User: The target is an MBL fold metallo-hydrolase from a Bacteroidota bacterium: MNLPIRFIGAGGAHDIHLGNSAALVEWEGKTFLIDCGFTVYPRLVQLQLVERIDAVLITHLHDDHIGSLSALLYHRHFLSKLPPVPVLVGNDELFAKLYTYLHFLMGQVERFAQIKRVEAYASYISAISTTGMHAPHMPSSAYVFSSGEMHLLYSGDIGTPVPVLRDPAWVAQHQPLYVFHDVAFQRTPTHCYYEDLYPFMQSARIWGYHCDPAQAPEGLQIPLVHDKFMV
The starting binder is a nanobody: QVQLQESGGGSVQAGGSLRLSCVASGSISKIIMMDWYRQAPGKQRELVAGIYSSGDTEYGDFVKGRFTISRDNAKNTVYLQMDSLKPEDTAVYYCAAPVLGKNGYAQVYWGHGTQVTVSS

This is the structural model for those sequences.
């Protein structure tokens, strides 16, 4: 199966070799980067992809998801001479905290980025708030890309299955559904335990990321992005 | 501190118009964006319209060109012109804004809401 997504990295915060979790999504003739942790900008340079990004989506504000965002923005502005890139968020709390972060770091945020909600950018991207479902009081979001042919859900970091998966009406309205989901191989409050996704495999095609495949249990029923979806 | 205050709500017949205002006051460096949300009884709060400091606007799908958001930067005020009102537009309308305070932090502020009632 050939879906329009490739992972720049698919590991957790401490996994330098697999890289911080981030993906490129090709949709409606545009290239979207989801997250920009501290390993991501260097990989984009190596791959010559910095200038090809049309917009950036941010799932939440841990440094393994935003830690090189300012480096990407500076490179595009000073080296590539490009206009401010859209940086897309799923809710106002994430907007305000991201703006504060970039304001302290860069000063005039609008020179480097146009922070917007995803709905202001395009009708084919929607957000699901996951605030508080990964870390207490952390604003966060999952993202859905939709077309007449498919729906692609990117979970971000989350301690449970994304809530819309438990809503039969939503699932029925979003077919065929392809899900890229945060997976842990041990129960933790901050990442989704892999077996908790099994009930949803009949109504969606699900791949796990944000994990180390070497630690995958025998008999794992969810394929991992590391096999087919790495850049 | 930053405060948002809505006004302009009320009762109107279907097909009528209302203009809502939201005034921001307090220790403000920049109003980054201002939004209108609405919440009907028993329903989730939903985005009605938003306007960015750039002047760019966004609207909820149900608006269908009936509402217009605008801003007056000199008065720190945002307006929602609501035309062709329908009974299903009945809700409490809230102003919300990410505002950069003079302390250098951006925070989301909410107004207390203003009731809009559209009778058939």
């Amino acid at each position: 199966m050939n879906l329009p997504i490739r992972f720049i990295g698919a590991g957790g915060a401490h996994d330098i070799h697999l890289g911080n979790s981030a993906a490129l999504v090709e949709w409606e003739g545009k290239t979207f980067l989801i997250d920009c942790g501290f390993t991501v900008y260097p990989r984009l340079v190596q791959l010559q992809l910095v200038e090809r990004i049309d917009a950036v989506l941010i799932t939440h504000l841990h440094d393994d998801h935003i830690g090189s965002l300012s480096a990407l923005l500076y490179h595009r502005h000073f080296l590539s001479k490009l206009p401010p890139v859209p940086v897309l968020v799923g809710n106002d709390e994430l907007f305000a905290k991201l703006y504060t972060y970039l304001h302290f770091l860069m000063g005039q945020v609008e020179r480097f980025a146009q922070i917007k909600r995803v709905e202001a950018y395009a009708s084919y991207i929607s957000a699901i708030s996951t605030t508080g479902m990964h870390a207490p009081h952390m604003p966060s979001s999952a993202y859905v890309f939709s077309s007449g042919e498919m729906h692609l859900l990117y979970s971000g970091d989350i301690g449970t299955p994304v809530p819309v998966l438990r809503d039969p009406a939503w699932v029925a309205q979003h077919q065929p559904l392809y899900v890229f989901h945060d997976v842990a191989f041990q129960r933790t409050p901050t990442h989704c335990y892999y077996e908790d996704l099994y009930p949803f495999m009949q109504s969606a095609r699900i791949w796990g990321y944000h994990c180390d495949p070497a630690q995958a249990p025998e008999g794992l029923q969810i394929p991992l992005v590391h096999d087919k979806f790495m850049v | 501190q930053v405060q948002l205050q809505e006004s302009g709500g009320g009762s109107v017949q279907a097909g009528g118009s209302l203009r809502l205002s939201c005034v921001a006051s307090g220790s403000i460096s920049k109003i980054i964006m201002m939004d209108w949300y609405r919440q009907a009884p028993g329903k989730q709060r939903e985005l009605v319209a938003g306007i960015y400091s750039s002047g760019d606007t966004e609207y909820g799908d149900f608006v269908k060109g009936r509402f217009t958001i605008s801003r007056d930067n000199a008065k720190n005020t945002v307006y929602l012109q609501m035309d062709s009102l329908k009974p299903e537009d009945t809700a409490v309308y809230y102003c919300a804004a990410p505002v950069l305070g003079k302390n250098g932090y951006a925070q989301v502020y909410w107004g207390h809401g203003t009731q809009v009632t559209v009778s058939s």
How does it sit?

Advisor: The prediction finds no reliable placement for it. All structures and binding changes here are computed, reflecting how a model rates each variant's interface, with nothing measured. Numbering runs sequentially along each chain, without an antibody scheme. Each round alters the parent, the best design so far.

User: What do G50F in CDR2 and Q107N in CDR3 do?

Advisor: Neither original residue has a known partner. The pair ranks worse and is also unplaced, so the parent stays.

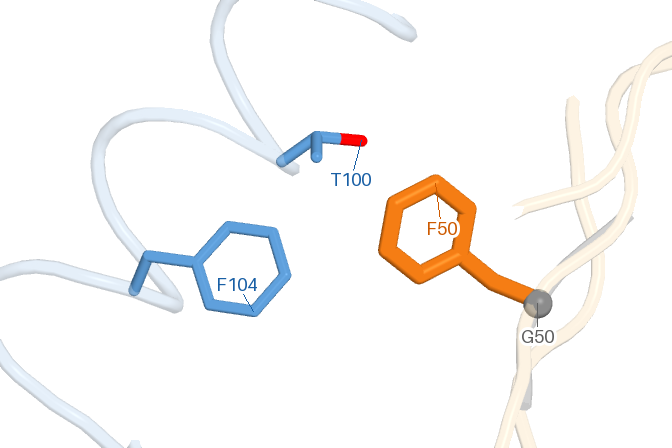
G50F near target T100 and F104, with the old residue gray, the new one orange and the target's residues blue. Only one of the repeated predictions is pictured each time, with dashes for its possible hydrogen bonds; the text follows the consensus of the predictions, so the two can differ.

User: And L100F, in CDR3?

Advisor: L100 has no established contacts. With the aromatic ring, the modelled interaction gets weaker, and no pose emerges to explain why.

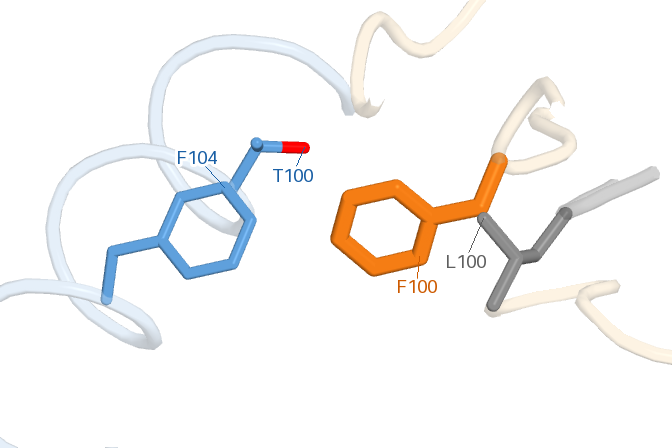
L100F with target T100 and F104.

User: What about K30R and I32R in CDR1, with Y52N and G104D?

Advisor: None of the four has a defined contact. Together they are expected to hurt, and the placement remains uncertain.

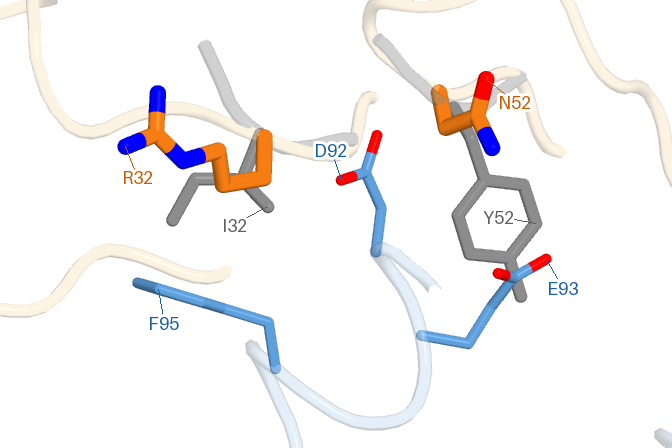
Y52N and I32R with target D92, E93 and F95.

User: How does L100N fare?

Advisor: This swaps the same leucine for a small polar amide. It ranks worse, again without a dependable pose.

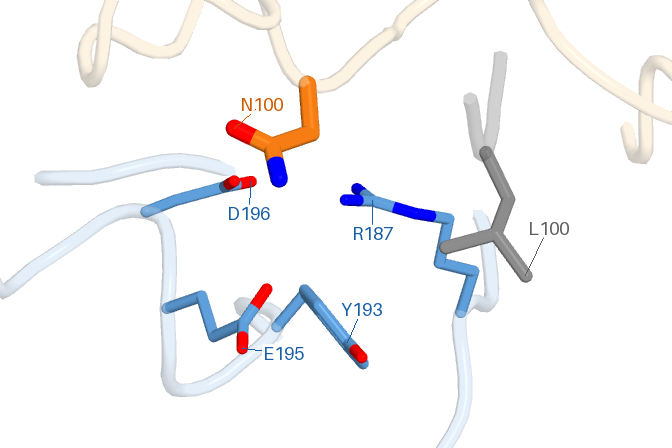
L100N with target R187, Y193, E195 and D196.

User: What about Y52F, in CDR2?

Advisor: Y52, whose partners are unknown, loses only its hydroxyl. The modelled interaction weakens, though no settled structure shows why.

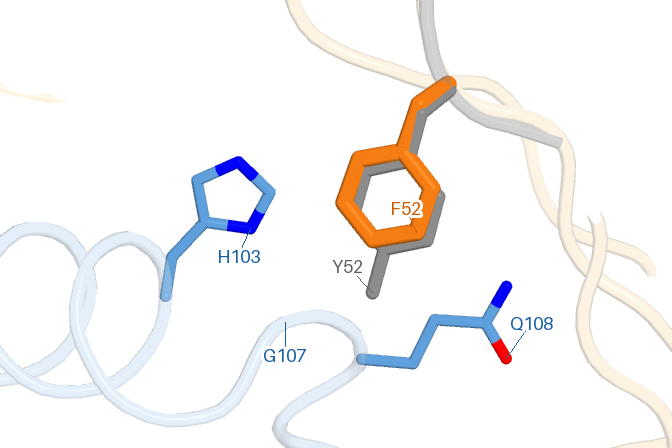
Y52F with target H103, G107 and Q108.

User: And D35L, in CDR1?

Advisor: An acid with no assigned partner becomes hydrophobic. That is expected to hurt, and the binder remains unplaced.

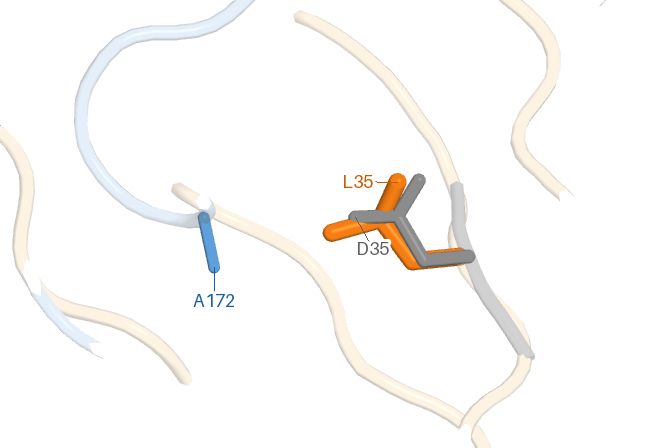
D35L with target A172.

User: Suppose M33F, G50R, A106V and V108I come together?

Advisor: These enlarge residues in all three loops, none with known contacts. The set ranks worse, with no trustworthy pose to single out a cause.

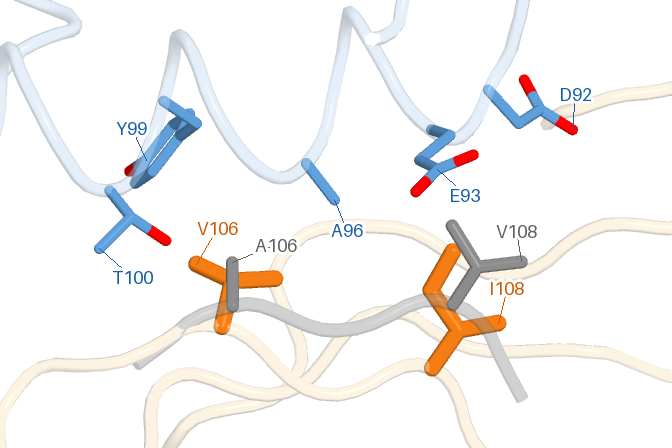
A106V and V108I with target D92, E93, A96, Y99 and T100.

User: What does G104F do?

Advisor: A flexible CDR3 glycine with no clear partner gains a ring. The modelled interaction is weaker, and its geometry stays unresolved.

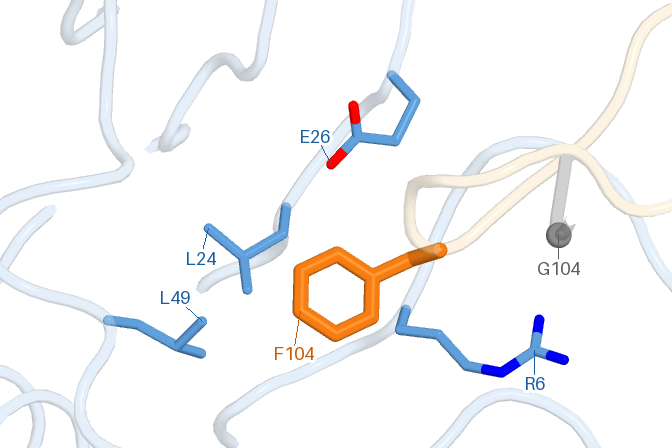
G104F with target R6, L24, E26 and L49.

User: And Y52F paired with Y105T in CDR3?

Advisor: Neither tyrosine has a defined contact. Replacing both ranks worse and settles no pose, so the starting design is still the parent.

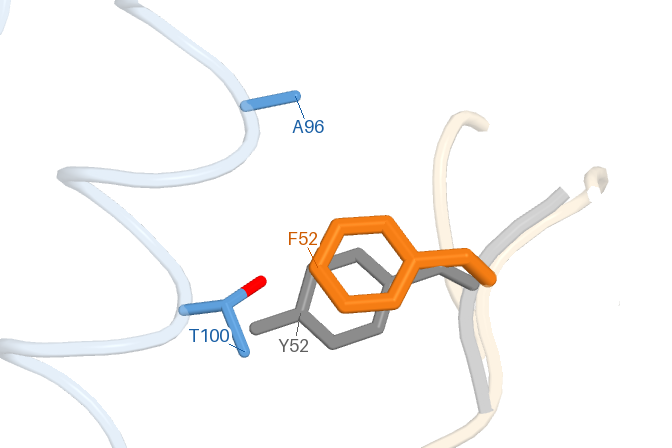
Y52F with target A96 and T100.

User: What about I32L?

Advisor: I32 has no known partner, and the change only moves a branch in its side chain. The variant ranks far better and becomes the parent. The binder now has a confident pose, with L32 against F95 and Y99 on a target helix. Leucine's shape may suit that aromatic patch better in this version of the loop.

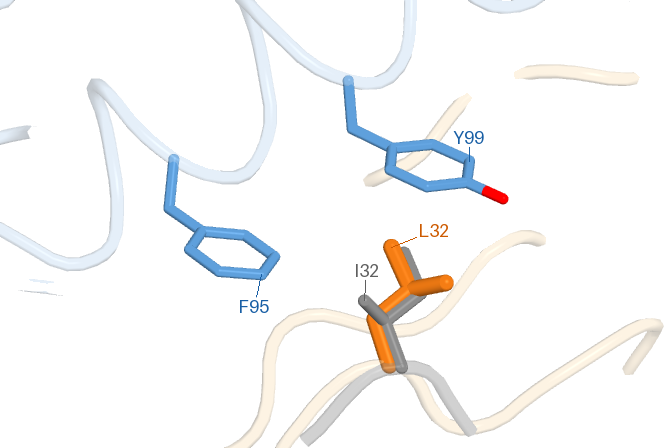
I32L with target F95 and Y99.

User: How do M33D and L100I fare?

Advisor: Binder M33 rests on target F95 and R117, and binder L100 on target Y99 and H103. The modelled interaction gets far weaker, and the pose dissolves. A charge beside F95 or a reshaped side chain against Y99 could spoil the packing, but the two effects cannot be separated.

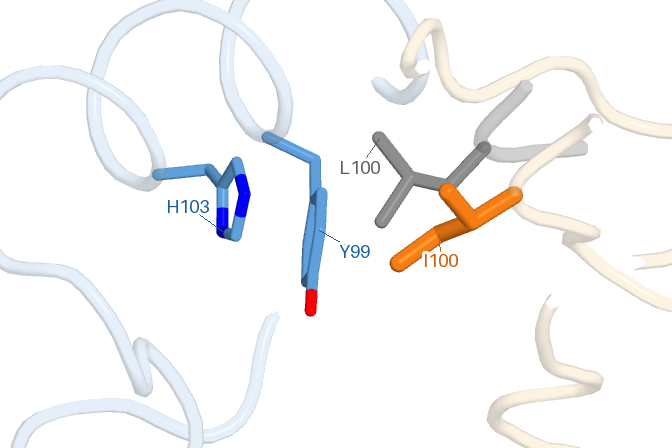
L100I with target Y99 and H103.

User: And L32V?

Advisor: L32 lies against target F95 and Y99. Valine is expected to hurt greatly, and leaves no reliable placement. One carbon smaller, it probably cannot fill the space against those rings.

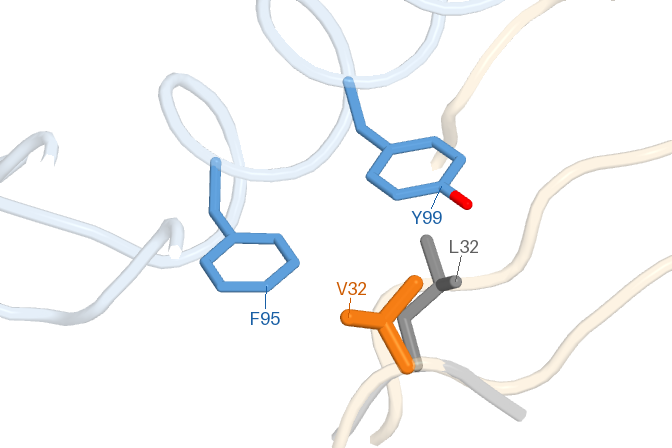
L32V with target F95 and Y99.

User: What about S29R in CDR1 with Q107N?

Advisor: S29 makes no lasting contact, and Q107 just grazes target A96. The pair ranks better and is carried forward. R29 brushes target H103, while N107 still grazes A96. Such faint contacts do not explain the gain, and neither change is tested alone.

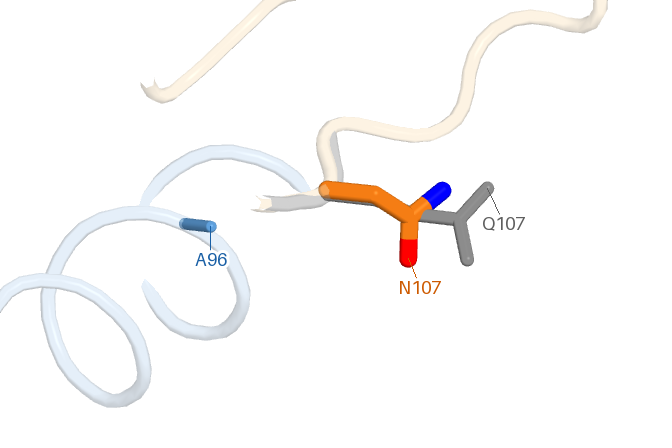
Q107N with target A96.

User: What happens with K30D, Y52V, A96K and L100F?

Advisor: Binder K30 forms a salt bridge with target E110. Y52 lies against target F95, K116 and A120 and hydrogen-bonds to the R117 backbone. The binder's own A96, in CDR3, skims target D92, and L100 rests on target Y99 and H103. The combination ranks far worse, loses the pose and is dropped. Putting an acid opposite E110 and removing the Y52 ring are both plausible causes, though neither is isolated.

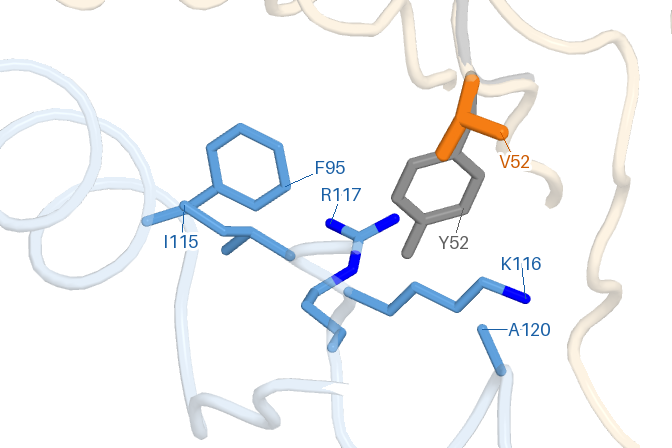
Y52V with target F95, I115, K116, R117 and A120.

User: And S54D, in CDR2?

Advisor: S54 has no consistent contact with the target. The modelled interaction gets stronger, making this the parent. D54 forms a salt bridge with K116 on a target strand, so the gain likely comes from pairing opposite charges.

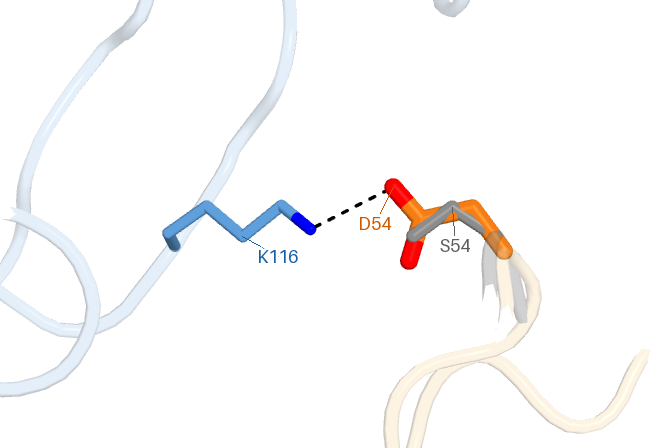
S54D with target K116.

User: What about L32I and M33V, with P98I and V99I in CDR3?

Advisor: L32 sits on target F95 and Y99, M33 on R117, and P98 on D92 and F95, while V99 has no steady partner. The set is expected to help and is kept. I32 holds the same rings, V33 only brushes F95 and R117, I98 extends its contacts to target A96, and I99 stays clear. Elsewhere, binder Y52 gains a hydrogen bond to R117 and A106 meets target Y99, while binder L47 leaves R117 and V108 leaves E93.

Better packing along the helix may be responsible, but no single change can take the credit. Isoleucine is back at 32, as in the unplaced start, so the advantage of leucine seems to depend on its surroundings.

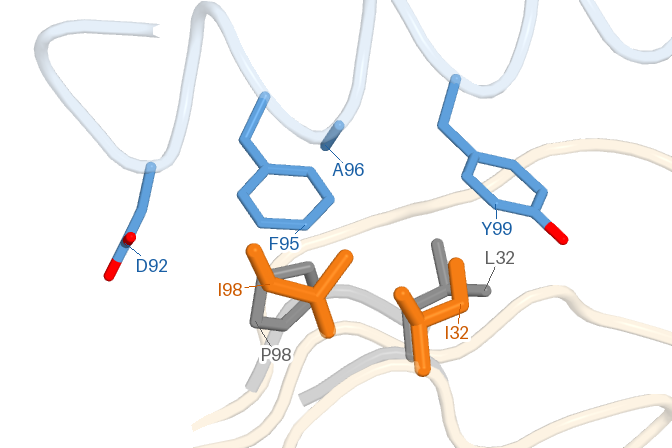
P98I and L32I with target D92, F95, A96 and Y99.

User: And Y52F with D56E, both in CDR2?

Advisor: Y52 contacts target F95, K116 and A120 and hydrogen-bonds to R117, including its backbone. D56 forms a salt bridge with K116. The variant ranks worse, so the parent stays. F52 keeps only the F95 contact, and although E56 still pairs with K116, D54 no longer does. The missing hydroxyl probably matters, consistent with Y52F alone ranking worse earlier, but the longer acid may also crowd out D54.

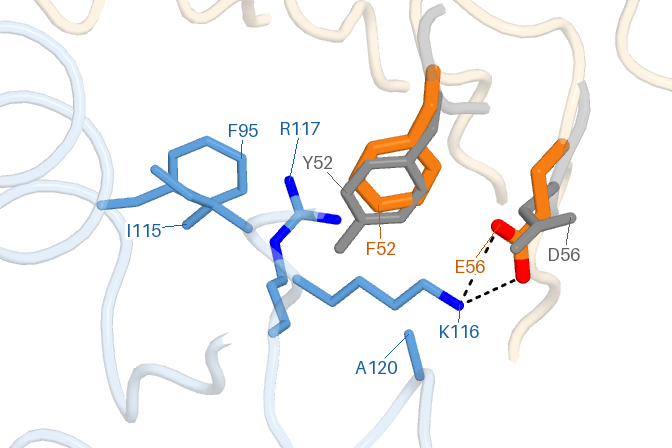
Y52F and D56E with target F95, I115, K116, R117 and A120.

User: Which design is best overall?

Advisor: The one carrying S29R, M33V, S54D, P98I, V99I and Q107N, which ranks far better than the start and has a confidently predicted interface: QVQLQESGGGSVQAGGSLRLSCVASGSIRKIIVMDWYRQAPGKQRELVAGIYSDGDTEYGDFVKGRFTISRDNAKNTVYLQMDSLKPEDTAVYYCAAIILGKNGYANVYWGHGTQVTVSS

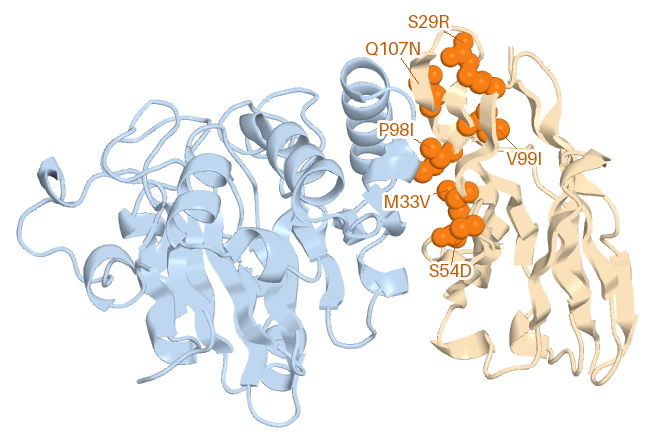
The final complex, with the target pale blue, the binder pale orange and side chains that differ from the start as orange spheres.

User: What does this target want from a binder?

Advisor: The predictions favor hydrophobic cover over its helical face. Binder position 32 takes leucine or isoleucine, depending on context, against target F95 and Y99. Binder I98 covers target D92, F95 and A96, L100 meets Y99 and H103, and Y105 lies on T100 and F104. Binder A106 fits against target A96 and Y99, with a backbone hydrogen bond to T100, while V108 and a hydrogen bond from framework Y37 engage target D92.

Around that patch, they favor complementary charges: binder D54 and D56 for target K116, D35 and E58 for R117, and K30 for E110, although D35 also sits near the like-charged target D92. Tyrosine at binder 52 links the two regions, offering a ring to F95 and hydrogen bonding to R117.

They disfavor valine at binder 32, losing the hydroxyl at 52, leucine at 35, phenylalanine at 104, and phenylalanine or asparagine at 100, though all but the first are tested singly only on the unplaced start. Acids at 30 and 33 look risky too, but appear only alongside other changes.